# Reading a minibinder's interface with a Maricaulis protein

The starting design was a 68-residue minibinder, modelled against a 2'-5' RNA ligase superfamily protein from Maricaulis.

Target sequence: MPAETLLALVCPEFALADYQQIQIWRREHDGVLADRVLPHITLVSPVSGWKPGDFTREIHARLAGQQPFDIVLDKAVSHLDTEAEAAMEWLVPTIGREALSALQDQLHAGALSAERPAGPSGIPHLTIGRGAEPAVSKARVAEINEAGLSIHCRASAVQIIRYKGDRVKLLERVPLGRER

Starting binder: MTEKEIEEESEKLAKKIKKLSDKERKKILKEAMEAQRNGEMTKTIEVDGEKFELPVALLLNLLINPKR

Folding the sequences together gives this model.
Amino acid sequence: MPAETLLALVCPEFALADYQQIQIWRREHDGVLADRVLPHITLVSPVSGWKPGDFTREIHARLAGQQPFDIVLDKAVSHLDTEAEAAMEWLVPTIGREALSALQDQLHAGALSAERPAGPSGIPHLTIGRGAEPAVSKARVAEINEAGLSIHCRASAVQIIRYKGDRVKLLERVPLGRER
Amino acid sequence: MTEKEIEEESEKLAKKIKKLSDKERKKILKEAMEAQRNGEMTKTIEVDGEKFELPVALLLNLLINPKR
Repeated sequence: MPAETLLALVCPEFALADYQQIQIWRREHDGVLADRVLPHITLVSPVSGWKPGDFTREIHARLAGQQPFDIVLDKAVSHLDTEAEAAMEWLVPTIGREALSALQDQLHAGALSAERPAGPSGIPHLTIGRGAEPAVSKARVAEINEAGLSIHCRASAVQIIRYKGDRVKLLERVPLGRER
Repeated sequence: MTEKEIEEESEKLAKKIKKLSDKERKKILKEAMEAQRNGEMTKTIEVDGEKFELPVALLLNLLINPKR
């Protein structure tokens, strides 16, 4: 049977023009994923060995009281995976960065604490590409930054996702801002 | 849906989308953007009496960034 992983994402609300630009980058540089998963910021990286019901209950518990917040993605960075000798291109926020980091921390504060990736994970980000040579990646992000980047969006829900092989399924959309 | 099924549906839909009027395209685009705002991962649409169930991301890419 295909391996199964669970994860939690924010799929921010974008204006159409910003969504279109992000998807142009993703289709060019992030391959088939751009046609399967909406542009997103990962909150809980894929975990194995969890029952979907247990994972969903944990996410709900950690989200209690979380309010929606604004995000401005305003810098592109090249993130090098030195072991793979390949790079990723990330859009990163100023406004909303601390809120996203705090949300990531809160989601891992309970039963998911052992699932938190080792070492610093860096800043919250939206990936627009992967697999490029480092010099190519650096040139891409430099071009984006030179042209100016300021994408306003909003985090209003957390999406709980199941990967099974190459298939993606939304298990639940958890709106932010609900009272208990 | 398997990856092969998604590819087949996508190619068929892409051909039909190229023939849509601007009004029809804008209506479908508005529905797909609403699905994006709601974080939906798949959506069913109907074109020429035929239903297509596709990832929202793919549907939007076909509507706003056609390859040709």

Every structure and binding outcome here was computed, and none was measured.

The binder's first helix lay beside target R36, while its second reached target L16, Y19 and the loop around P12. Its third helix ran from target D35 to Y19 and Q20, with a backbone hydrogen bond joining binder L58 to D35. Each mutant was built from, and compared with, the working design, meaning the best one so far.

## The second helix and its neighbours

The first mutant was M41I. Binder M41 sat in a loop, resting against target I161 and L170. The change was expected to leave the complex about as stable as before. Isoleucine kept those partners and added target V168, so either nonpolar side chain seemed to suit this patch. The working design kept methionine.

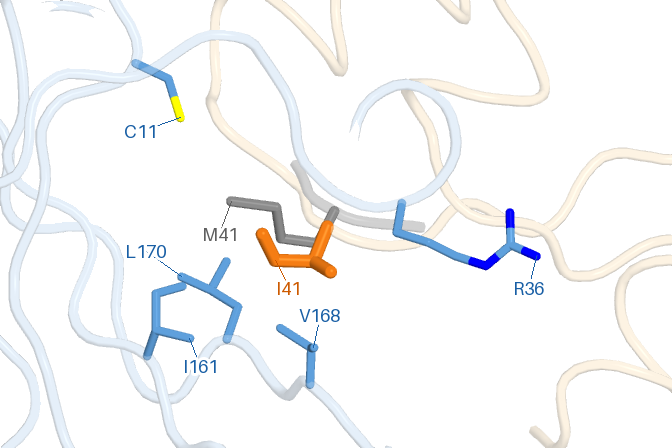
Binder M41I near target I161, V168 and L170, with the old side chain gray, the new one orange and target residues blue. Throughout, dashed lines are the polar contacts of just the one model drawn; a bond that most other predictions lack is treated as absent in the text.

Next came Q36S, in the second helix. Binder Q36 hydrogen-bonded to the backbone of target P12 and lay against target Y19 and L38. The predicted outcome was no real change in affinity. Serine retained only L38. Elsewhere, binder M41 reached target V168, and binder N38 lost its backbone hydrogen bond to target R173. Glutamine's extra contacts were apparently dispensable here, but it stayed.

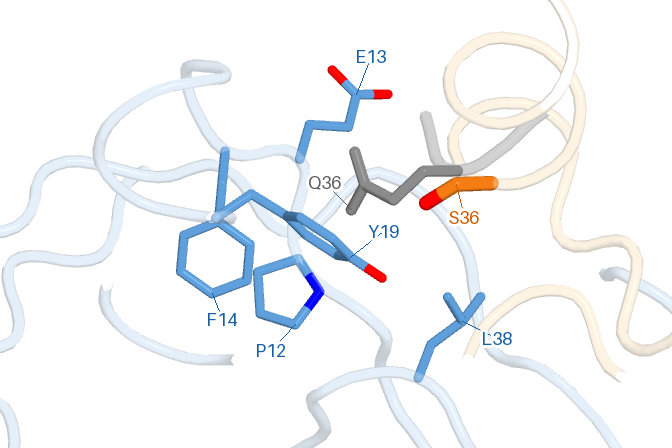
Binder Q36S with target P12, Y19 and L38.

L29Y altered a residue in the same helix that only grazed target L16. The prediction read as a probable loss of affinity. No reliable placement emerged for the mutant, so contacts could not explain the result, although an aromatic ring may have been too bulky. Leucine was retained.

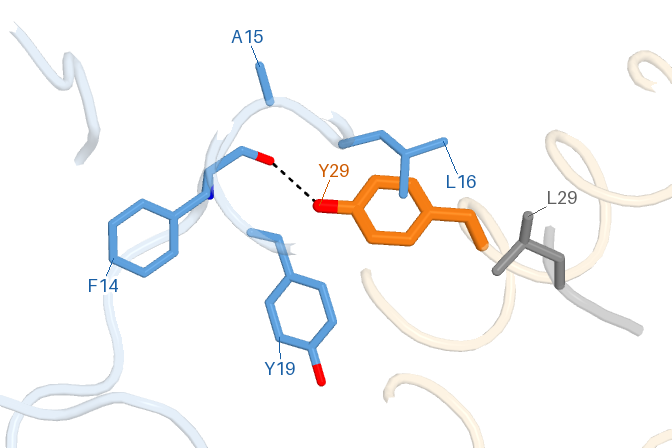
Binder L29Y with target F14, L16 and Y19.

## Around target L16 and Y19

One mutant combined L29I with I64L. Binder L29 brushed target L16, while I64, in the third helix, leaned on target Y19 and Q20 and made a backbone hydrogen bond to Q20. The pair was predicted to bind far more tightly than the working design, and both changes were carried forward.

I29 had no consistent target partner, and L64 lay against target L16 and Q20 without the hydrogen bond. Moving a side chain's branch point may have improved the fit, and leucine generally suits helices better than isoleucine. Neither change was tried alone, however, so neither could take the credit.

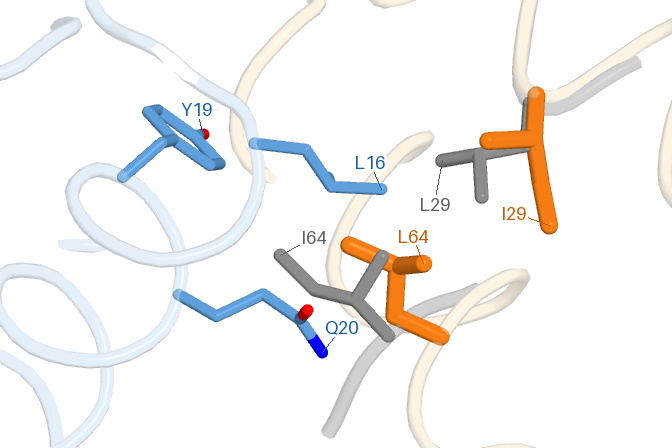
Binder I64L and L29I with target L16, Y19 and Q20.

L60Y replaced a third-helix leucine that rested on target Y19. It was expected to weaken the complex greatly and was dropped. The model could not position this mutant with confidence. One possible reason was that the space beside Y19 accommodated leucine but not a longer, rigid ring.

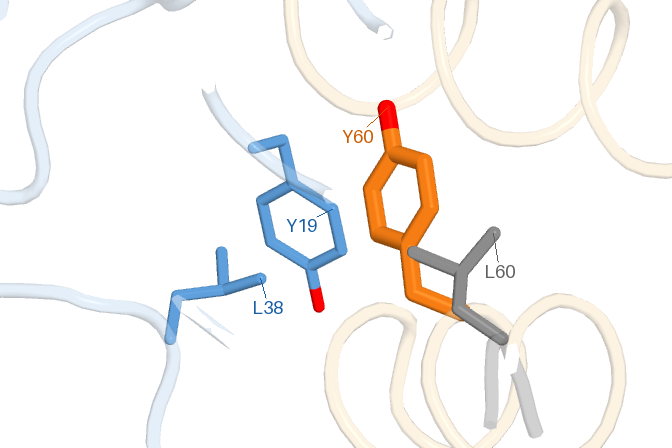
Binder L60Y with target Y19 and L38.

## Beside target R36

I6E changed a first-helix residue that lay against target R36. The predicted outcome was a large loss of affinity. Glutamate left R36 and only skimmed target R167, although binder I29 and L64 picked up target L16 and Y19, respectively. An acid near arginine can look attractive, but E6 formed no salt bridge and probably gave up useful nonpolar contact. Isoleucine stayed.

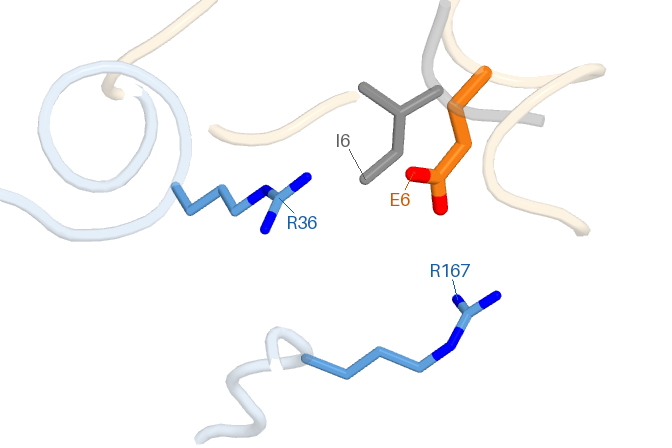
Binder I6E with target R36 and R167.

## The target helix from Q20 to R27

N65F lay in the loop after the binder's third helix, where asparagine made only glancing contact with target R27. The model pointed to a probable gain in affinity, and F65 joined the working design.

The ring spread across target Q20, Q23, I24 and R27. Binder N61 also gained hydrogen bonds to target Q23 and the backbone of A34, while binder L64 reached target Y19. Glutamine and arginine have carbon stems beneath their polar tips, and together with I24 these plausibly made a good surface for an aromatic ring.

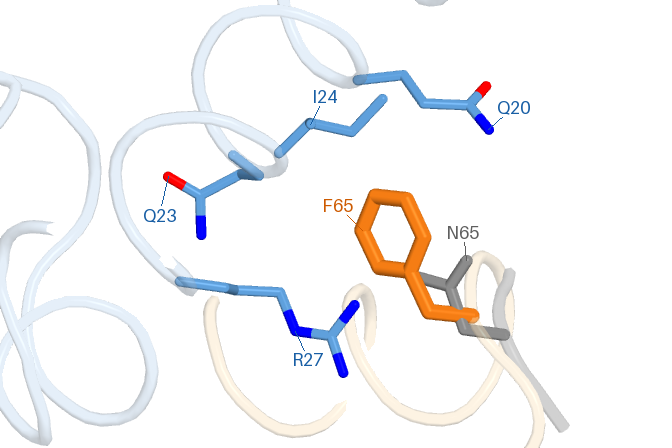
Binder N65F with target Q20, Q23, I24 and R27.

## Around target L38 and D35

Q36W and N61E were made together. Binder Q36 still bonded to the target's P12 backbone and touched its Y19 and L38. Binder N61, in the third helix, rested on target R27 and hydrogen-bonded to Q23, D35 and the A34 backbone. This mutant was predicted to bind far more loosely than the working design and was set aside.

W36 touched target F14, Y19 and L38 but lost the P12 bond. E61 traded its hydrogen bonds for a salt bridge with R27, bringing negative charge close to D35. Binder M33, R37 and V56 also lost contacts. Crowding or repulsion could have been responsible, and this mutant could not separate them.

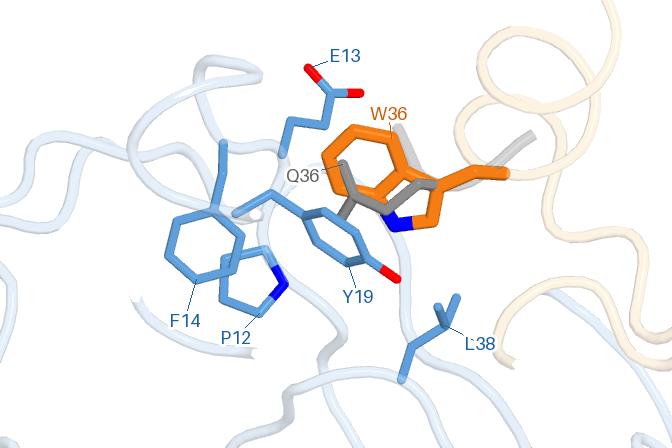
Binder Q36W with target P12, F14, Y19 and L38.

Q36W was then made alone, replacing the same glutamine beside target P12, Y19 and L38. It was expected to weaken the complex severely and was not kept. Tryptophan contacted only L38, and binder M33 lost target Y19. Since serine had been tolerated in an earlier background, bulk seemed a likelier cause than the missing hydrogen bond. Q36W was enough for a large predicted loss, leaving the effect of N61E unresolved.

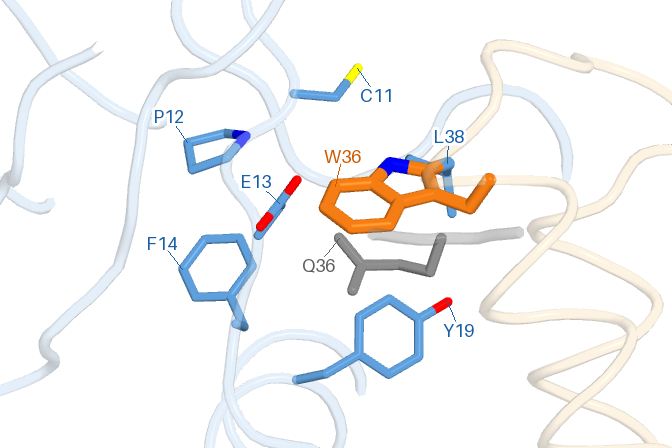
Binder Q36W alone, with target P12, F14, Y19 and L38.

V56D changed a third-helix valine that sat against target L38. The predicted outcome was a steep fall in affinity. Aspartate still touched L38 and binder A57 gained target V37, while binder Q36 lost its bond to target P12. Holding a charge against leucine probably cost hydration with nothing to compensate. Valine remained.

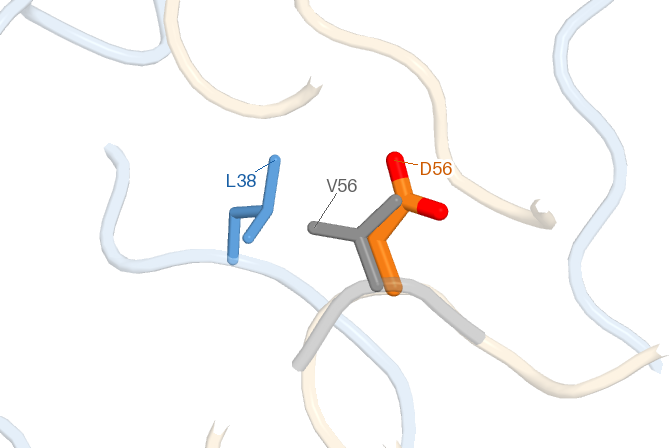
Binder V56D beside target L38.

## Between target Q20 and R36

F65H replaced the binder ring covering target Q20, Q23, I24 and R27. The prediction suggested much weaker binding, so phenylalanine stayed. Histidine reached only I24. Binder N61 gained a hydrogen bond to target R27 but lost those to Q23, A34 and D35. A smaller, more polar ring apparently could not cover the same surface.

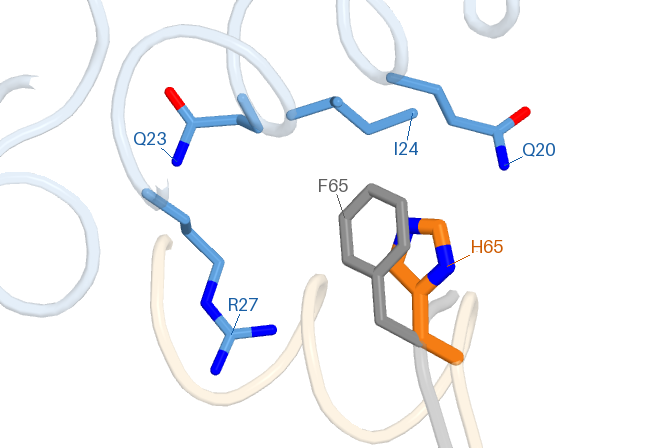
Binder F65H with target Q20, Q23, I24 and R27.

L58R altered the third-helix residue that lay against target D35 and shared a backbone hydrogen bond with it. Predicted binding was on par with the working design, which kept leucine. Arginine preserved both interactions and added a salt bridge to D35, but also approached the positive charge of target R36. Attraction and repulsion may have cancelled.

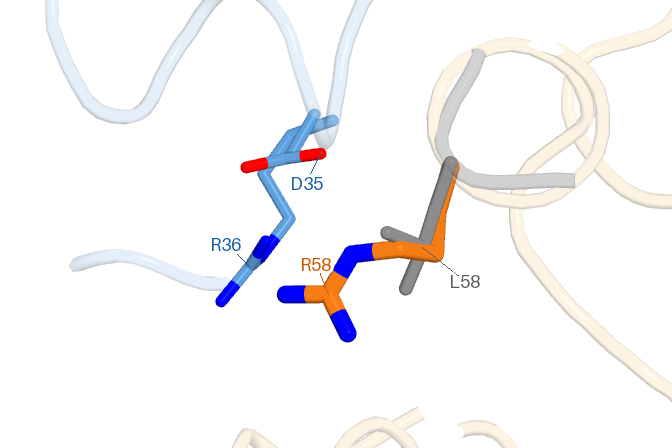
Binder L58R with target D35 and R36.

F65A cut the binder side chain lying across target Q20, Q23, I24 and R27 down to a methyl group. It was expected to weaken the complex greatly and was discarded. Alanine held no lasting contact with the target. Along with asparagine and histidine, it suggested that this site favored a broad nonpolar face.

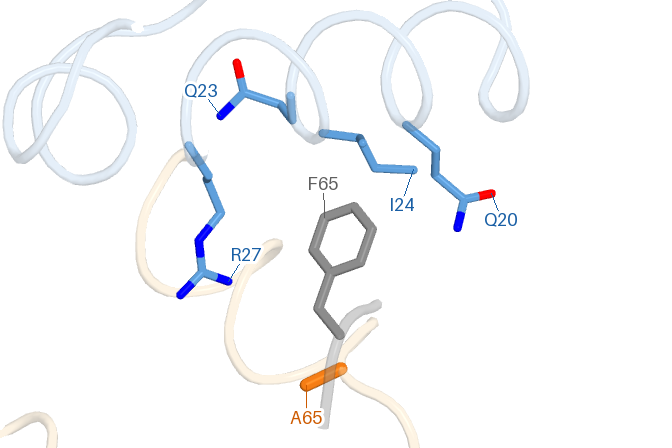
Binder F65A with target Q20, Q23, I24 and R27.

## The second helix and the loops

A32L changed a second-helix residue that had no regular contact with the target. The predicted outcome was a gain of affinity, and L32 entered the working design. Leucine made no consistent target contact either, so the interface did not explain the gain. It may have steadied the binder's own fold.

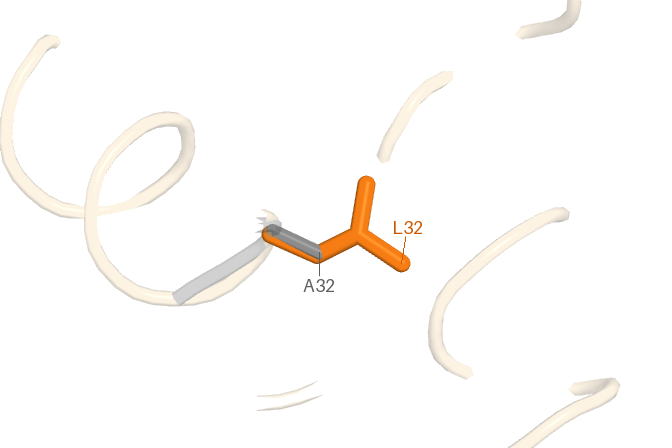
Binder A32L, with no target residue close enough to draw.

M41R was paired with F65V. Binder M41 now rested against target V37, I161 and L170, and F65 still covered target Q20, Q23, I24 and R27. The model indicated a probable large loss of affinity, and neither change was kept. It gave no trustworthy arrangement to inspect. Charge on a nonpolar patch and loss of the ring were both plausible causes, but their effects could not be separated.

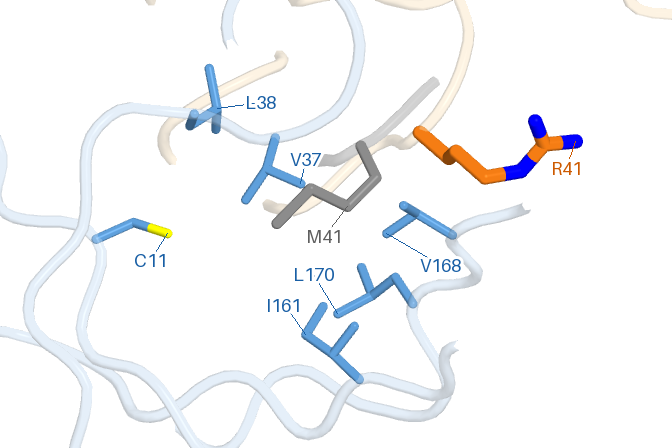
Binder M41R with target V37, I161 and L170.

## What the target wants

The best design carried L29I, A32L, I64L and N65F. It had a confidently modelled interface and was predicted to bind far better than the start.

Final binder: MTEKEIEEESEKLAKKIKKLSDKERKKIIKELMEAQRNGEMTKTIEVDGEKFELPVALLLNLLLFPKR

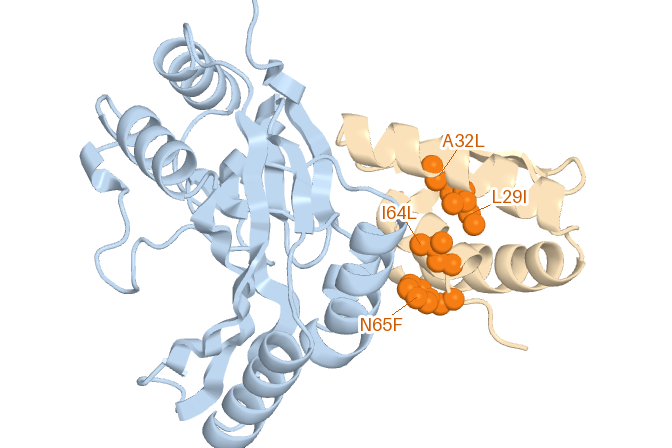
The whole final complex, with the target pale blue, the binder pale orange and side chains that differ from the start as orange spheres.

The predictions favored nonpolar coverage of the target's helical face: phenylalanine at binder position 65 across target Q20, Q23, I24 and R27, and leucine at 60 against target Y19. Binder I29 and L64, favored as a pair, both met target L16 in the final model. Binder I6 suited target R36, V56 suited target L38, and methionine or isoleucine at 41 suited target I161 and L170. Leucine was preferred at binder position 32, without direct contact.

Polar contacts came from binder N61, Q36 and the backbone of 58, although serine was tolerated at 36 and arginine at 58. The predictions argued against large aromatics at binder positions 29, 36 and 60, acids at 6 and 56, and small or polar side chains at 65.